# Substitutions in a nanobody against a Ramlibacter surface antigen domain-containing protein

The target was a surface antigen domain-containing protein from Ramlibacter: MQPLAWTLLAGLGVACPLAWSQGVRSAQDTPLAMFDDEDIRLMQGAIQQALDSGQRVEWRNDKTRSRGTATPSPAATENCRNLAVENRHKSKVGNMKYQFCKVDGTWKAVS

The starting nanobody, numbered sequentially along its chain, was: DVQLQASGGGSVQAGGSLRLSCVASQNLSSFWVTGWYRQVPGSQRERVALITRRGTSYAGSVEGRFTISRDNAKNSIYLQMNNLKPEDSAVYYCRAVSFGSYWGQGTQVTVSS

Predicted structure:
Amino acid sequence: MQPLAWTLLAGLGVACPLAWSQGVRSAQDTPLAMFDDEDIRLMQGAIQQALDSGQRVEWRNDKTRSRGTATPSPAATENCRNLAVENRHKSKVGNMKYQFCKVDGTWKAVS
Amino acid sequence: DVQLQASGGGSVQAGGSLRLSCVASQNLSSFWVTGWYRQVPGSQRERVALITRRGTSYAGSVEGRFTISRDNAKNSIYLQMNNLKPEDSAVYYCRAVSFGSYWGQGTQVTVSS
């Protein structure tokens, strides 16, 4: 006489490969992942300049039809800056937000 | 001072599989882009697969056959290579990008027909 059953069907058993899917075949046309070596070098320089100066910096590579901007803003912690990065590759646009903090004289991404 | 150690290469017949590994000396979260490139003698390194916070990208010639992944607990980046073809033969290099660009030593993959 006992019940009922149920219900393991709750299907909860295989919950979540989903939580880890962000790396595999997530298949987004992310400009950063399409950048060649020169694009990456230009982006690296722009991010460094924006963090150091506190000013928006742009970069462009016509050979690959890539470009981007790095726009710093104040963070709550005084040794940190928020950075909005827009990257473009051909018709694709990607936006990333970072927080960088200065550790031992060097900017490091903390989020 | 970032060190990347690539491994897992070898010889395999066409249609076979290999899994490459790359161990970083730093937490993977400190990098903006990580991934794999390959080079045949006499050519420039070409992008194979990259992974960012926003997702992944594959060269057209490997899409559907190769899968990049990472394990932050092991500071490791992987490339699962299935249905290998002779044209996949190359030295494979892992790369990590932050304010600098860092490369592993490379691991040879040889696919025979």
């Amino acid at each position: 006489m006992q019940p009922l059953a149920w219900t393991l069907l709750a299907g909860l058993g295989v919950a979540c490969p989903l939580a880890w899917s962000q790396g595999v075949r997530s298949a987004q046309d992310t400009p950063l992942a399409m950048f060649d070596d020169e694009d990456i070098r230009l982006m690296q320089g722009a991010i460094q300049q924006a963090l150091d100066s506190g000013q928006r910096v742009e970069w462009r590579n016509d050979k690959t039809r890539s470009r981007g901007t790095a726009t710093p803003s104040p963070a709550a912690t005084e040794n940190c800056r928020n950075l909005a990065v827009e990257n473009r590759h051909k018709s694709k646009v990607g936006n990333m937000k970072y927080q960088f903090c200065k550790v031992d004289g060097t900017w490091k991404a903390v989020s | 001072d970032v060190q990347l150690q690539a491994s897992g290469g070898g010889s395999v017949q066409a249609g076979g599989s290999l899994r490459l590994s790359c161990v970083a000396s730093q937490n993977l979260s400190s990098f903006w882009v990580t991934g794999w490139y390959r080079q045949v003698p006499g050519s420039q390194r070409e992008r194979v697969a990259l992974i960012t916070r926003r997702g992944t990208s594959y060269a057209g010639s490997v899409e559907g056959r190769f899968t990049i992944s990472r394990d932050n607990a092991k500071n490791s980046i992987y490339l699962q290579m299935n249905n290998l073809k002779p044209e996949d033969s190359a030295v494979y290099y892992c790369r990590a990008v932050s304010f600098g660009s860092y490369w592993g030593q490379g691991t040879q993959v040889t696919v025979s027909s």

All structures were computed models of binder and target together, and all binding outcomes were predicted from them rather than measured.

## Mutant 1: arginine 53 to histidine, serine 98 to alanine, phenylalanine 99 to tyrosine

These substitutions were predicted to diminish binding relative to the starting design, the first template. In that design, CDR3 residue Phe99 lay against target Ile47, Gln48, Leu51, Phe100 and Trp107. The binder's Ser98 backbone hydrogen-bonded to target Gln44, while Arg53 in CDR2 only grazed target Tyr98. A tyrosine hydroxyl may have suited the largely hydrophobic patch poorly, but the mutant could not be placed reliably, and no single substitution could be blamed.

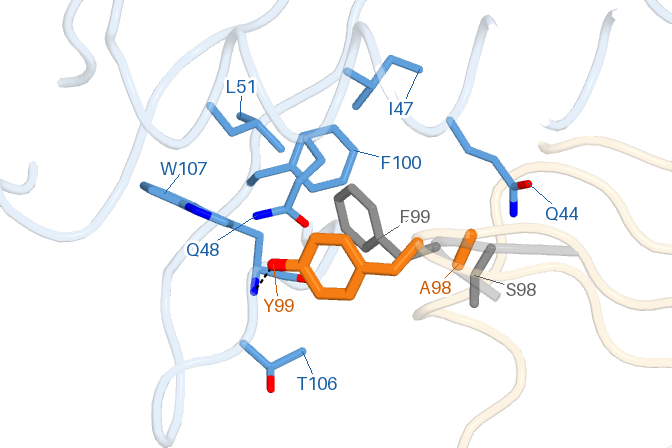
Phenylalanine 99 to tyrosine and serine 98 to alanine, with old side chains gray, new ones orange and target residues, including Gln44, Ile47 and Trp107, blue. Throughout, dashed lines are the polar contacts of just the one model drawn; the text follows the consensus of the predictions, so the two can differ.

## Mutant 2: tryptophan 32 to leucine, arginine 95 to glycine, phenylalanine 99 to lysine

The result was a large predicted loss. In the template, Trp32 of CDR1 contacted target Met43, Gln44, Ile47 and Phe100, and Arg95 of CDR3 formed a salt bridge with target Asp37. No dependable complex emerged. Shrinking the tryptophan, removing the bridge and bringing a charge to a hydrophobic patch could each have contributed.

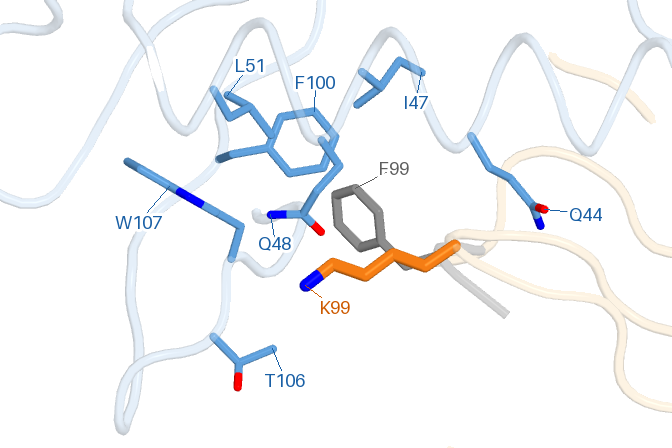
Phenylalanine 99 to lysine, overlaid on the template's pose, near target Ile47, Leu51, Phe100 and Trp107.

## Mutant 3: arginine 95 to isoleucine

This substitution alone was predicted to be harmful. Isoleucine had no positive charge with which to replace the arginine opposite Asp37, on a target helix. Loss of that salt bridge was the likely cause, although the mutant's placement was uncertain.

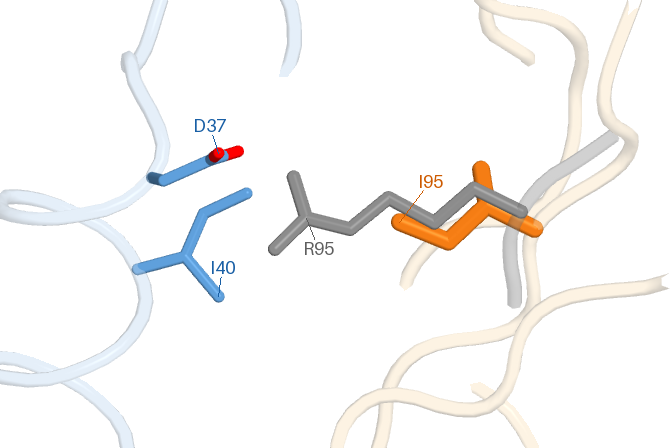
Arginine 95 to isoleucine, beside target Asp37 and Ile40.

## Mutant 4: arginine 95 to valine, serine 101 to glutamine

This CDR3 pair was predicted to diminish binding sharply. Valine again deprived target Asp37 of its charged partner, while glutamine lengthened a side chain that had only brushed target Gln44. Without a trustworthy model of the complex, the greater size of this loss went unexplained.

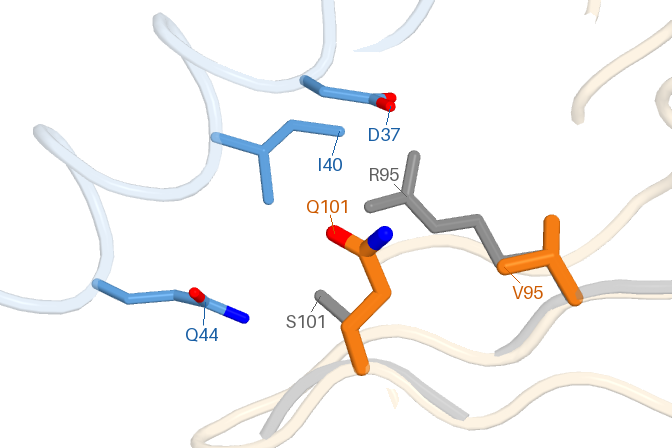
Arginine 95 to valine and serine 101 to glutamine, overlaid on the template's pose, near target Asp37, Ile40 and Gln44.

## Mutant 5: serine 57 to leucine

Leucine at this CDR2 position brought a predicted loss. Serine had touched target Ala33, and leucine reached target Ala27 and Gln28 as well. However, the binder shifted: its Thr52 left target Leu32, and its Trp32 exchanged target Gln44 for Tyr98. The added bulk may have unsettled the surrounding fit.

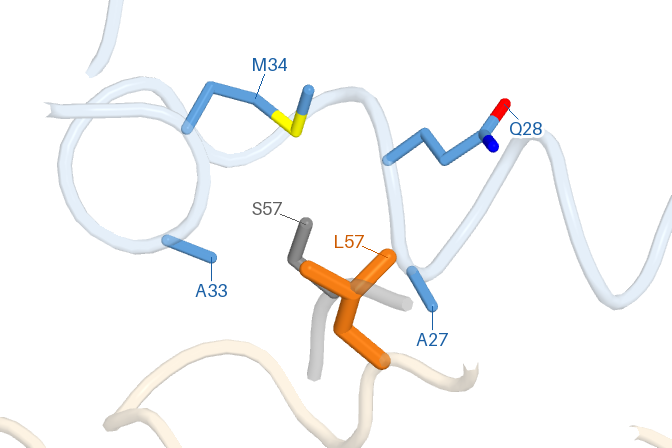
Serine 57 to leucine, beside target Ala27, Gln28 and Ala33.

## Mutant 6: phenylalanine 99 to leucine

This substitution was predicted to boost binding, and the mutant became the template. Of the phenylalanine's target partners, leucine kept only Ile47, while binder Trp32 moved from target Gln44 to Tyr98. The contacts alone did not explain the gain, though a smaller hydrophobic side chain may have let CDR3 settle more easily against the target helix.

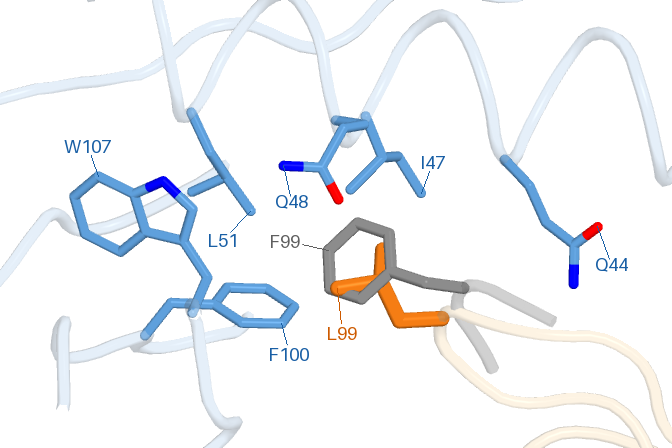
Phenylalanine 99 to leucine, among target Ile47, Gln48, Leu51, Phe100 and Trp107.

## Mutant 7: tryptophan 32 to isoleucine, leucine 99 to phenylalanine

Together these were predicted to be very harmful. The template's Trp32 had rested on target Met43, Ile47, Tyr98 and Phe100, sharing Ile47 with binder Leu99. The mutant had no reliable placement. It reversed the previous favorable change and removed a broad aromatic surface nearby, so the isoleucine's own effect could not be separated.

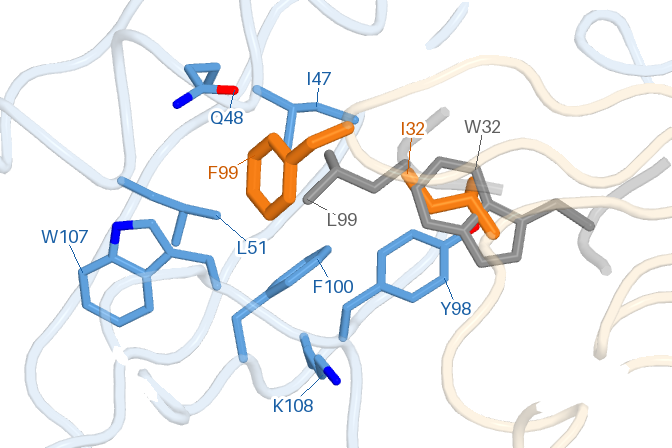
Tryptophan 32 to isoleucine and leucine 99 to phenylalanine, near target Ile47, Tyr98, Phe100 and Trp107.

## Mutant 8: tryptophan 32 to isoleucine, serine 101 to aspartate

This pair was predicted to be harmless but offered no advantage, so the template stayed. Isoleucine kept target Tyr98 and reached Leu32, giving up Met43, Ile47 and Phe100. The aspartate lost the hydrogen bond that the template's Ser101 made to target Gln44. New CDR2 contacts may have compensated: Arg53 met target Tyr98 and hydrogen-bonded to the target's Ser111 backbone, and Arg54 met target Met96.

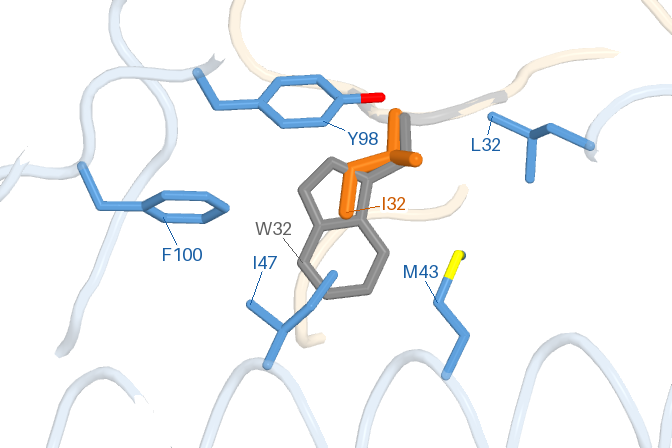
Tryptophan 32 to isoleucine, with the template overlaid on the new pose, near target Leu32, Met43 and Tyr98.

## Mutant 9: valine 33 to leucine, arginine 54 to glutamine

A large predicted gain made this mutant the template. Leu33 in CDR1 touched target Leu32, as valine had. In CDR2, Arg54 had lain against target Asp29, whereas the shorter, neutral Gln54 lay against target Thr30 and Met96.

The binder also shifted. Its Arg53 gained contact with target Tyr98 and a hydrogen bond to the target's Ser111 backbone. Its Thr52 and Ser57 left target Ala33, with Ser57 moving onto target Gln28. Better seating of CDR2 was a plausible explanation, but neither substitution could be credited alone.

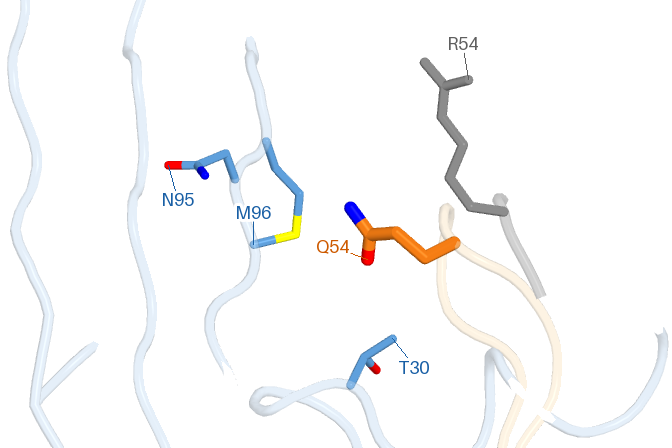
Arginine 54 to glutamine, with the previous template overlaid on the new pose, beside target Thr30, Asn95 and Met96.

## Mutant 10: glycine 100 to serine

Predicted binding was essentially unchanged, and the serine was not kept. Both residues hydrogen-bonded to target Gln44 through the CDR3 backbone, which probably explained why a small added side chain mattered little.

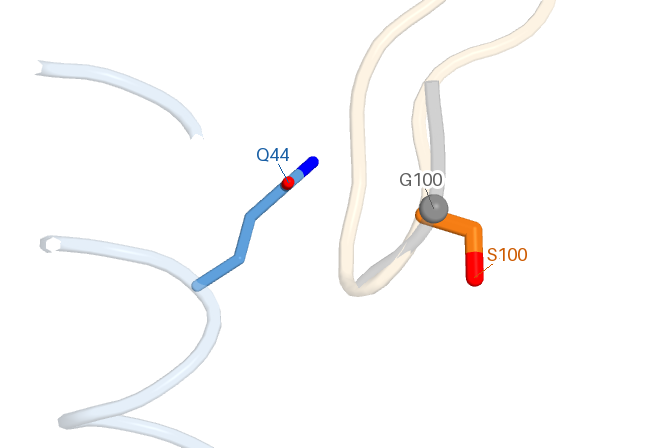
Glycine 100 to serine, beside target Gln44.

## Mutant 11: serine 101 to threonine

Threonine was predicted to be neutral, leaving the template in place. It preserved both the serine's hydroxyl group and the hydrogen bond to target Gln44, and its extra methyl group appeared to be tolerated.

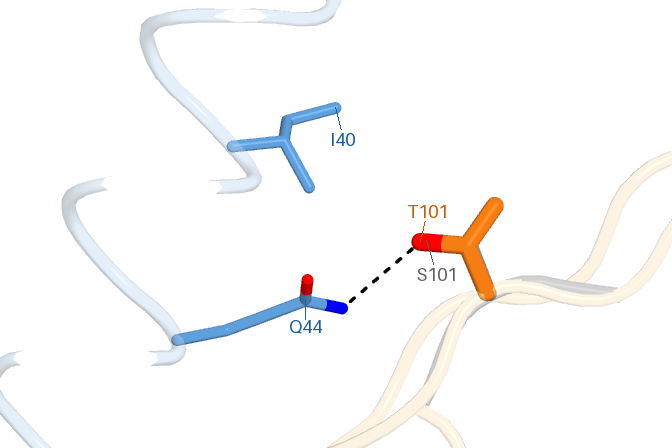
Serine 101 to threonine, with the template overlaid on the new pose, near target Ile40 and Gln44.

## Mutant 12: tryptophan 32 to serine

This single substitution was predicted to diminish binding severely. Serine retained target Tyr98 but lost Met43, Ile47 and Phe100. Binder Ser101 also lost its hydrogen bond to target Gln44, and Ser57 its packing against target Gln28, although Gln54 gained target Gly94. A small polar side chain probably left too much of the hydrophobic surface between the target's helix and strand uncovered.

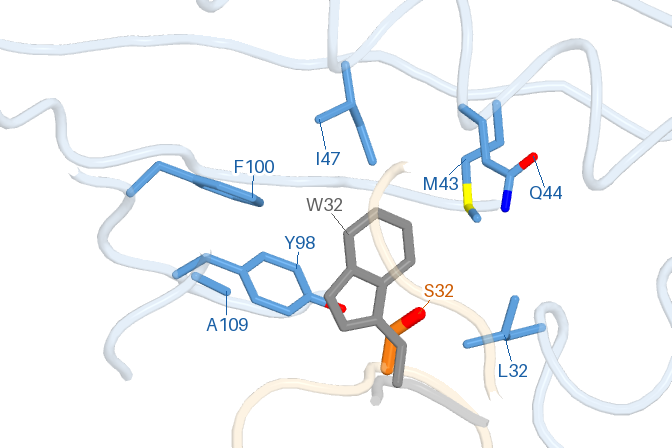
Tryptophan 32 to serine, among target Met43, Ile47, Tyr98 and Phe100.

## Mutant 13: tryptophan 32 to isoleucine, serine 57 to threonine, leucine 99 to phenylalanine

The combination produced a large predicted loss. Ile32 kept only target Met43 and Tyr98. Thr57 touched target Ala27, Gln28 and Ala33 but lacked the serine's hydrogen bond to the Gln28 backbone. Phe99 added target Gln48 and Leu51 to the Ile47, Phe100 and Trp107 that leucine reached in this template. As in mutant 7, binder Ile32 and Phe99 fared badly together, which suggested that the ring's wider contacts did not amount to a better fit.

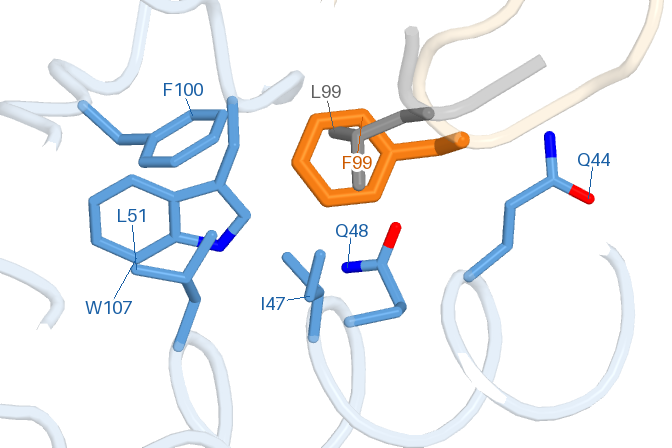
Leucine 99 to phenylalanine, among target Ile47, Gln48, Leu51, Phe100 and Trp107.

## Mutant 14: leucine 33 to tyrosine

Tyrosine brought neither a predicted gain nor a loss and was not carried forward. It kept the leucine's contact with target Leu32 and extended to Ile40. Elsewhere, binder Ser30, Trp32 and Arg53 gained contacts with target Ala109, Gln44 and the Lys97 backbone, respectively. The site seemed to have room for a ring without rewarding it.

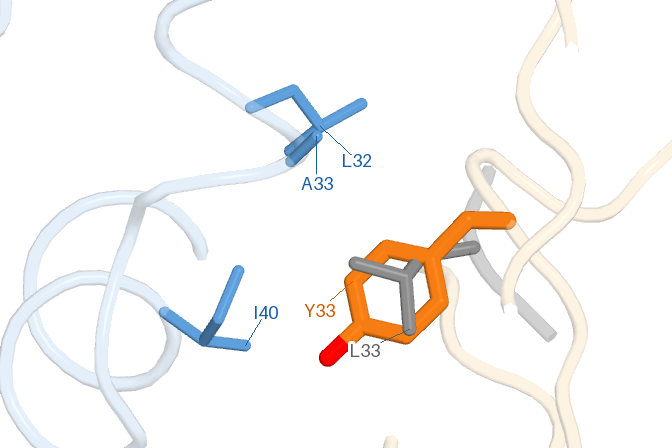
Leucine 33 to tyrosine, beside target Leu32, Ala33 and Ile40.

## Mutant 15: leucine 33 to valine, arginine 53 to serine, glycine 55 to asparagine

These substitutions were predicted to be harmful. Val33 still touched target Leu32, and Asn55 hydrogen-bonded to target Thr30, whereas glycine had only skimmed target Ala27. Ser53, however, made no lasting contact in place of the arginine's hold on target Tyr98 and Ser111. The binder shifted, returning Thr52 and Ser57 to target Ala33 and drawing Gln54 off target Met96. Undoing much of the arrangement from mutant 9 probably outweighed the new bond.

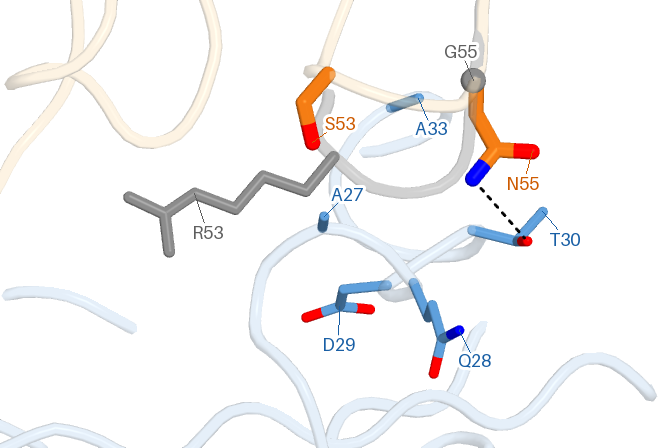
Arginine 53 to serine and glycine 55 to asparagine, with the template overlaid on the new pose, near target Ala27, Thr30 and Ala33.

## Mutant 16: tryptophan 32 to isoleucine, serine 98 to aspartate, glycine 100 to serine

This set was predicted to be helpful, and the mutant became the template. Ile32 kept target Met43 and Tyr98 and exchanged Ile47 and Phe100 for Leu32. Asp98 and Ser100 preserved their predecessors' backbone hydrogen bonds to target Gln44. Binder Ser30 gained a hydrogen bond to the backbone of target Val110, and the backbone of binder Thr56 paired with that of target Arg25.

Ile32 and Ser100 had each appeared in a neutral mutant, which pointed toward Asp98 or the combination as the source of the gain. No mutant isolated the aspartate.

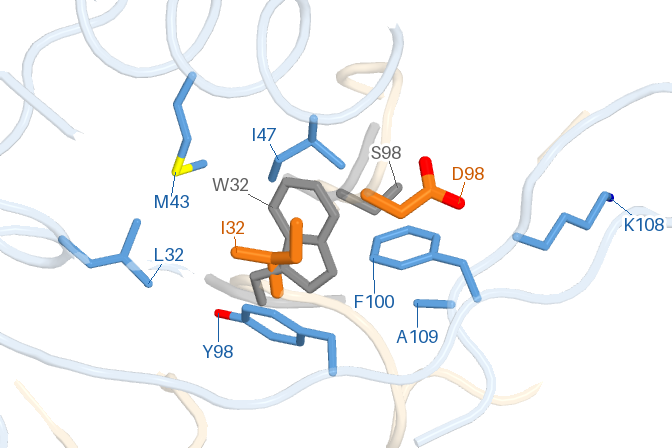
Tryptophan 32 to isoleucine and serine 98 to aspartate, near target Leu32, Met43, Tyr98 and Lys108.

## Mutant 17: aspartate 98 to asparagine, serine 101 to proline

A predicted loss followed from this pair. Asn98 kept the backbone hydrogen bond to target Gln44, but Pro101, lacking a hydrogen-bond donor, lost the serine's bond to that residue. Binder Ser30 and Thr56 also lost bonds to target Val110 and Gln28, respectively, although Ser57 gained one to Gln28. The missing bonds, the lost charge or proline's rigidity could have been responsible.

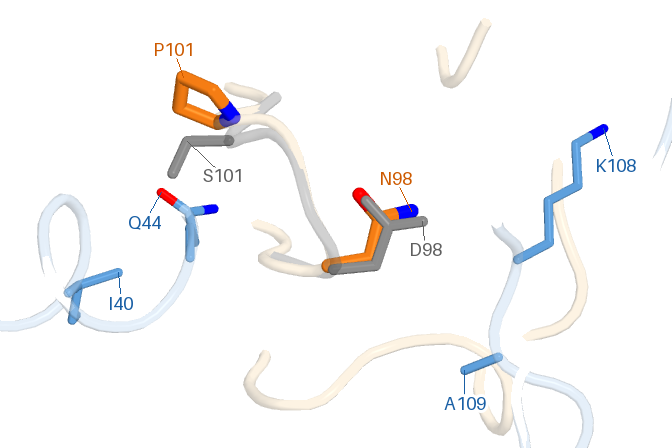
Aspartate 98 to asparagine and serine 101 to proline, near target Ile40, Gln44 and Lys108.

## The final design

Mutant 16 was the best design overall, with a large predicted gain over the start. It carried tryptophan 32 to isoleucine, valine 33 to leucine, arginine 54 to glutamine, serine 98 to aspartate, phenylalanine 99 to leucine and glycine 100 to serine, and its interface was modeled with confidence.

Its sequence was: DVQLQASGGGSVQAGGSLRLSCVASQNLSSFILTGWYRQVPGSQRERVALITRQGTSYAGSVEGRFTISRDNAKNSIYLQMNNLKPEDSAVYYCRAVDLSSYWGQGTQVTVSS

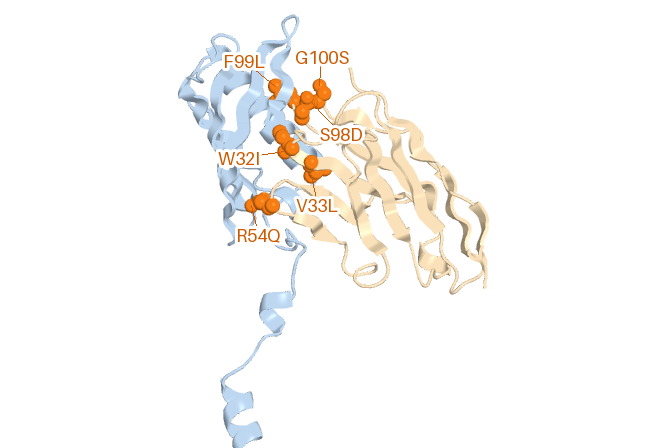
The final complex, with the target pale blue, the binder pale orange and side chains that differ from the start as orange spheres.

## What the predictions favored

Along the target helix, the predictions favored a positive charge at binder position 95 opposite target Asp37, and leucine over phenylalanine at 99 against target Ile47, Phe100 and Trp107. Target Gln44 was held by the backbones of binder positions 98 and 100 and by serine or threonine at 101.

In CDR1, they favored a substantial hydrophobic residue at 32 against target Met43 and Tyr98: tryptophan, or isoleucine when accompanied by Leu99. Leucine and tyrosine served about equally at 33 against target Leu32. In CDR2, the preferred arrangement had the long Arg53 reaching target Tyr98 and Ser111, neutral Gln54 against target Thr30 and Met96, and small Ser57 beside the target loop at Gln28.

The predictions argued against removing binder Arg95, placing serine at 32 or placing leucine at 57. Mutants that replaced Arg53, or paired Ile32 with Phe99, also fared poorly, although those results involved several substitutions at once. Additional contacts alone did not ensure a predicted gain.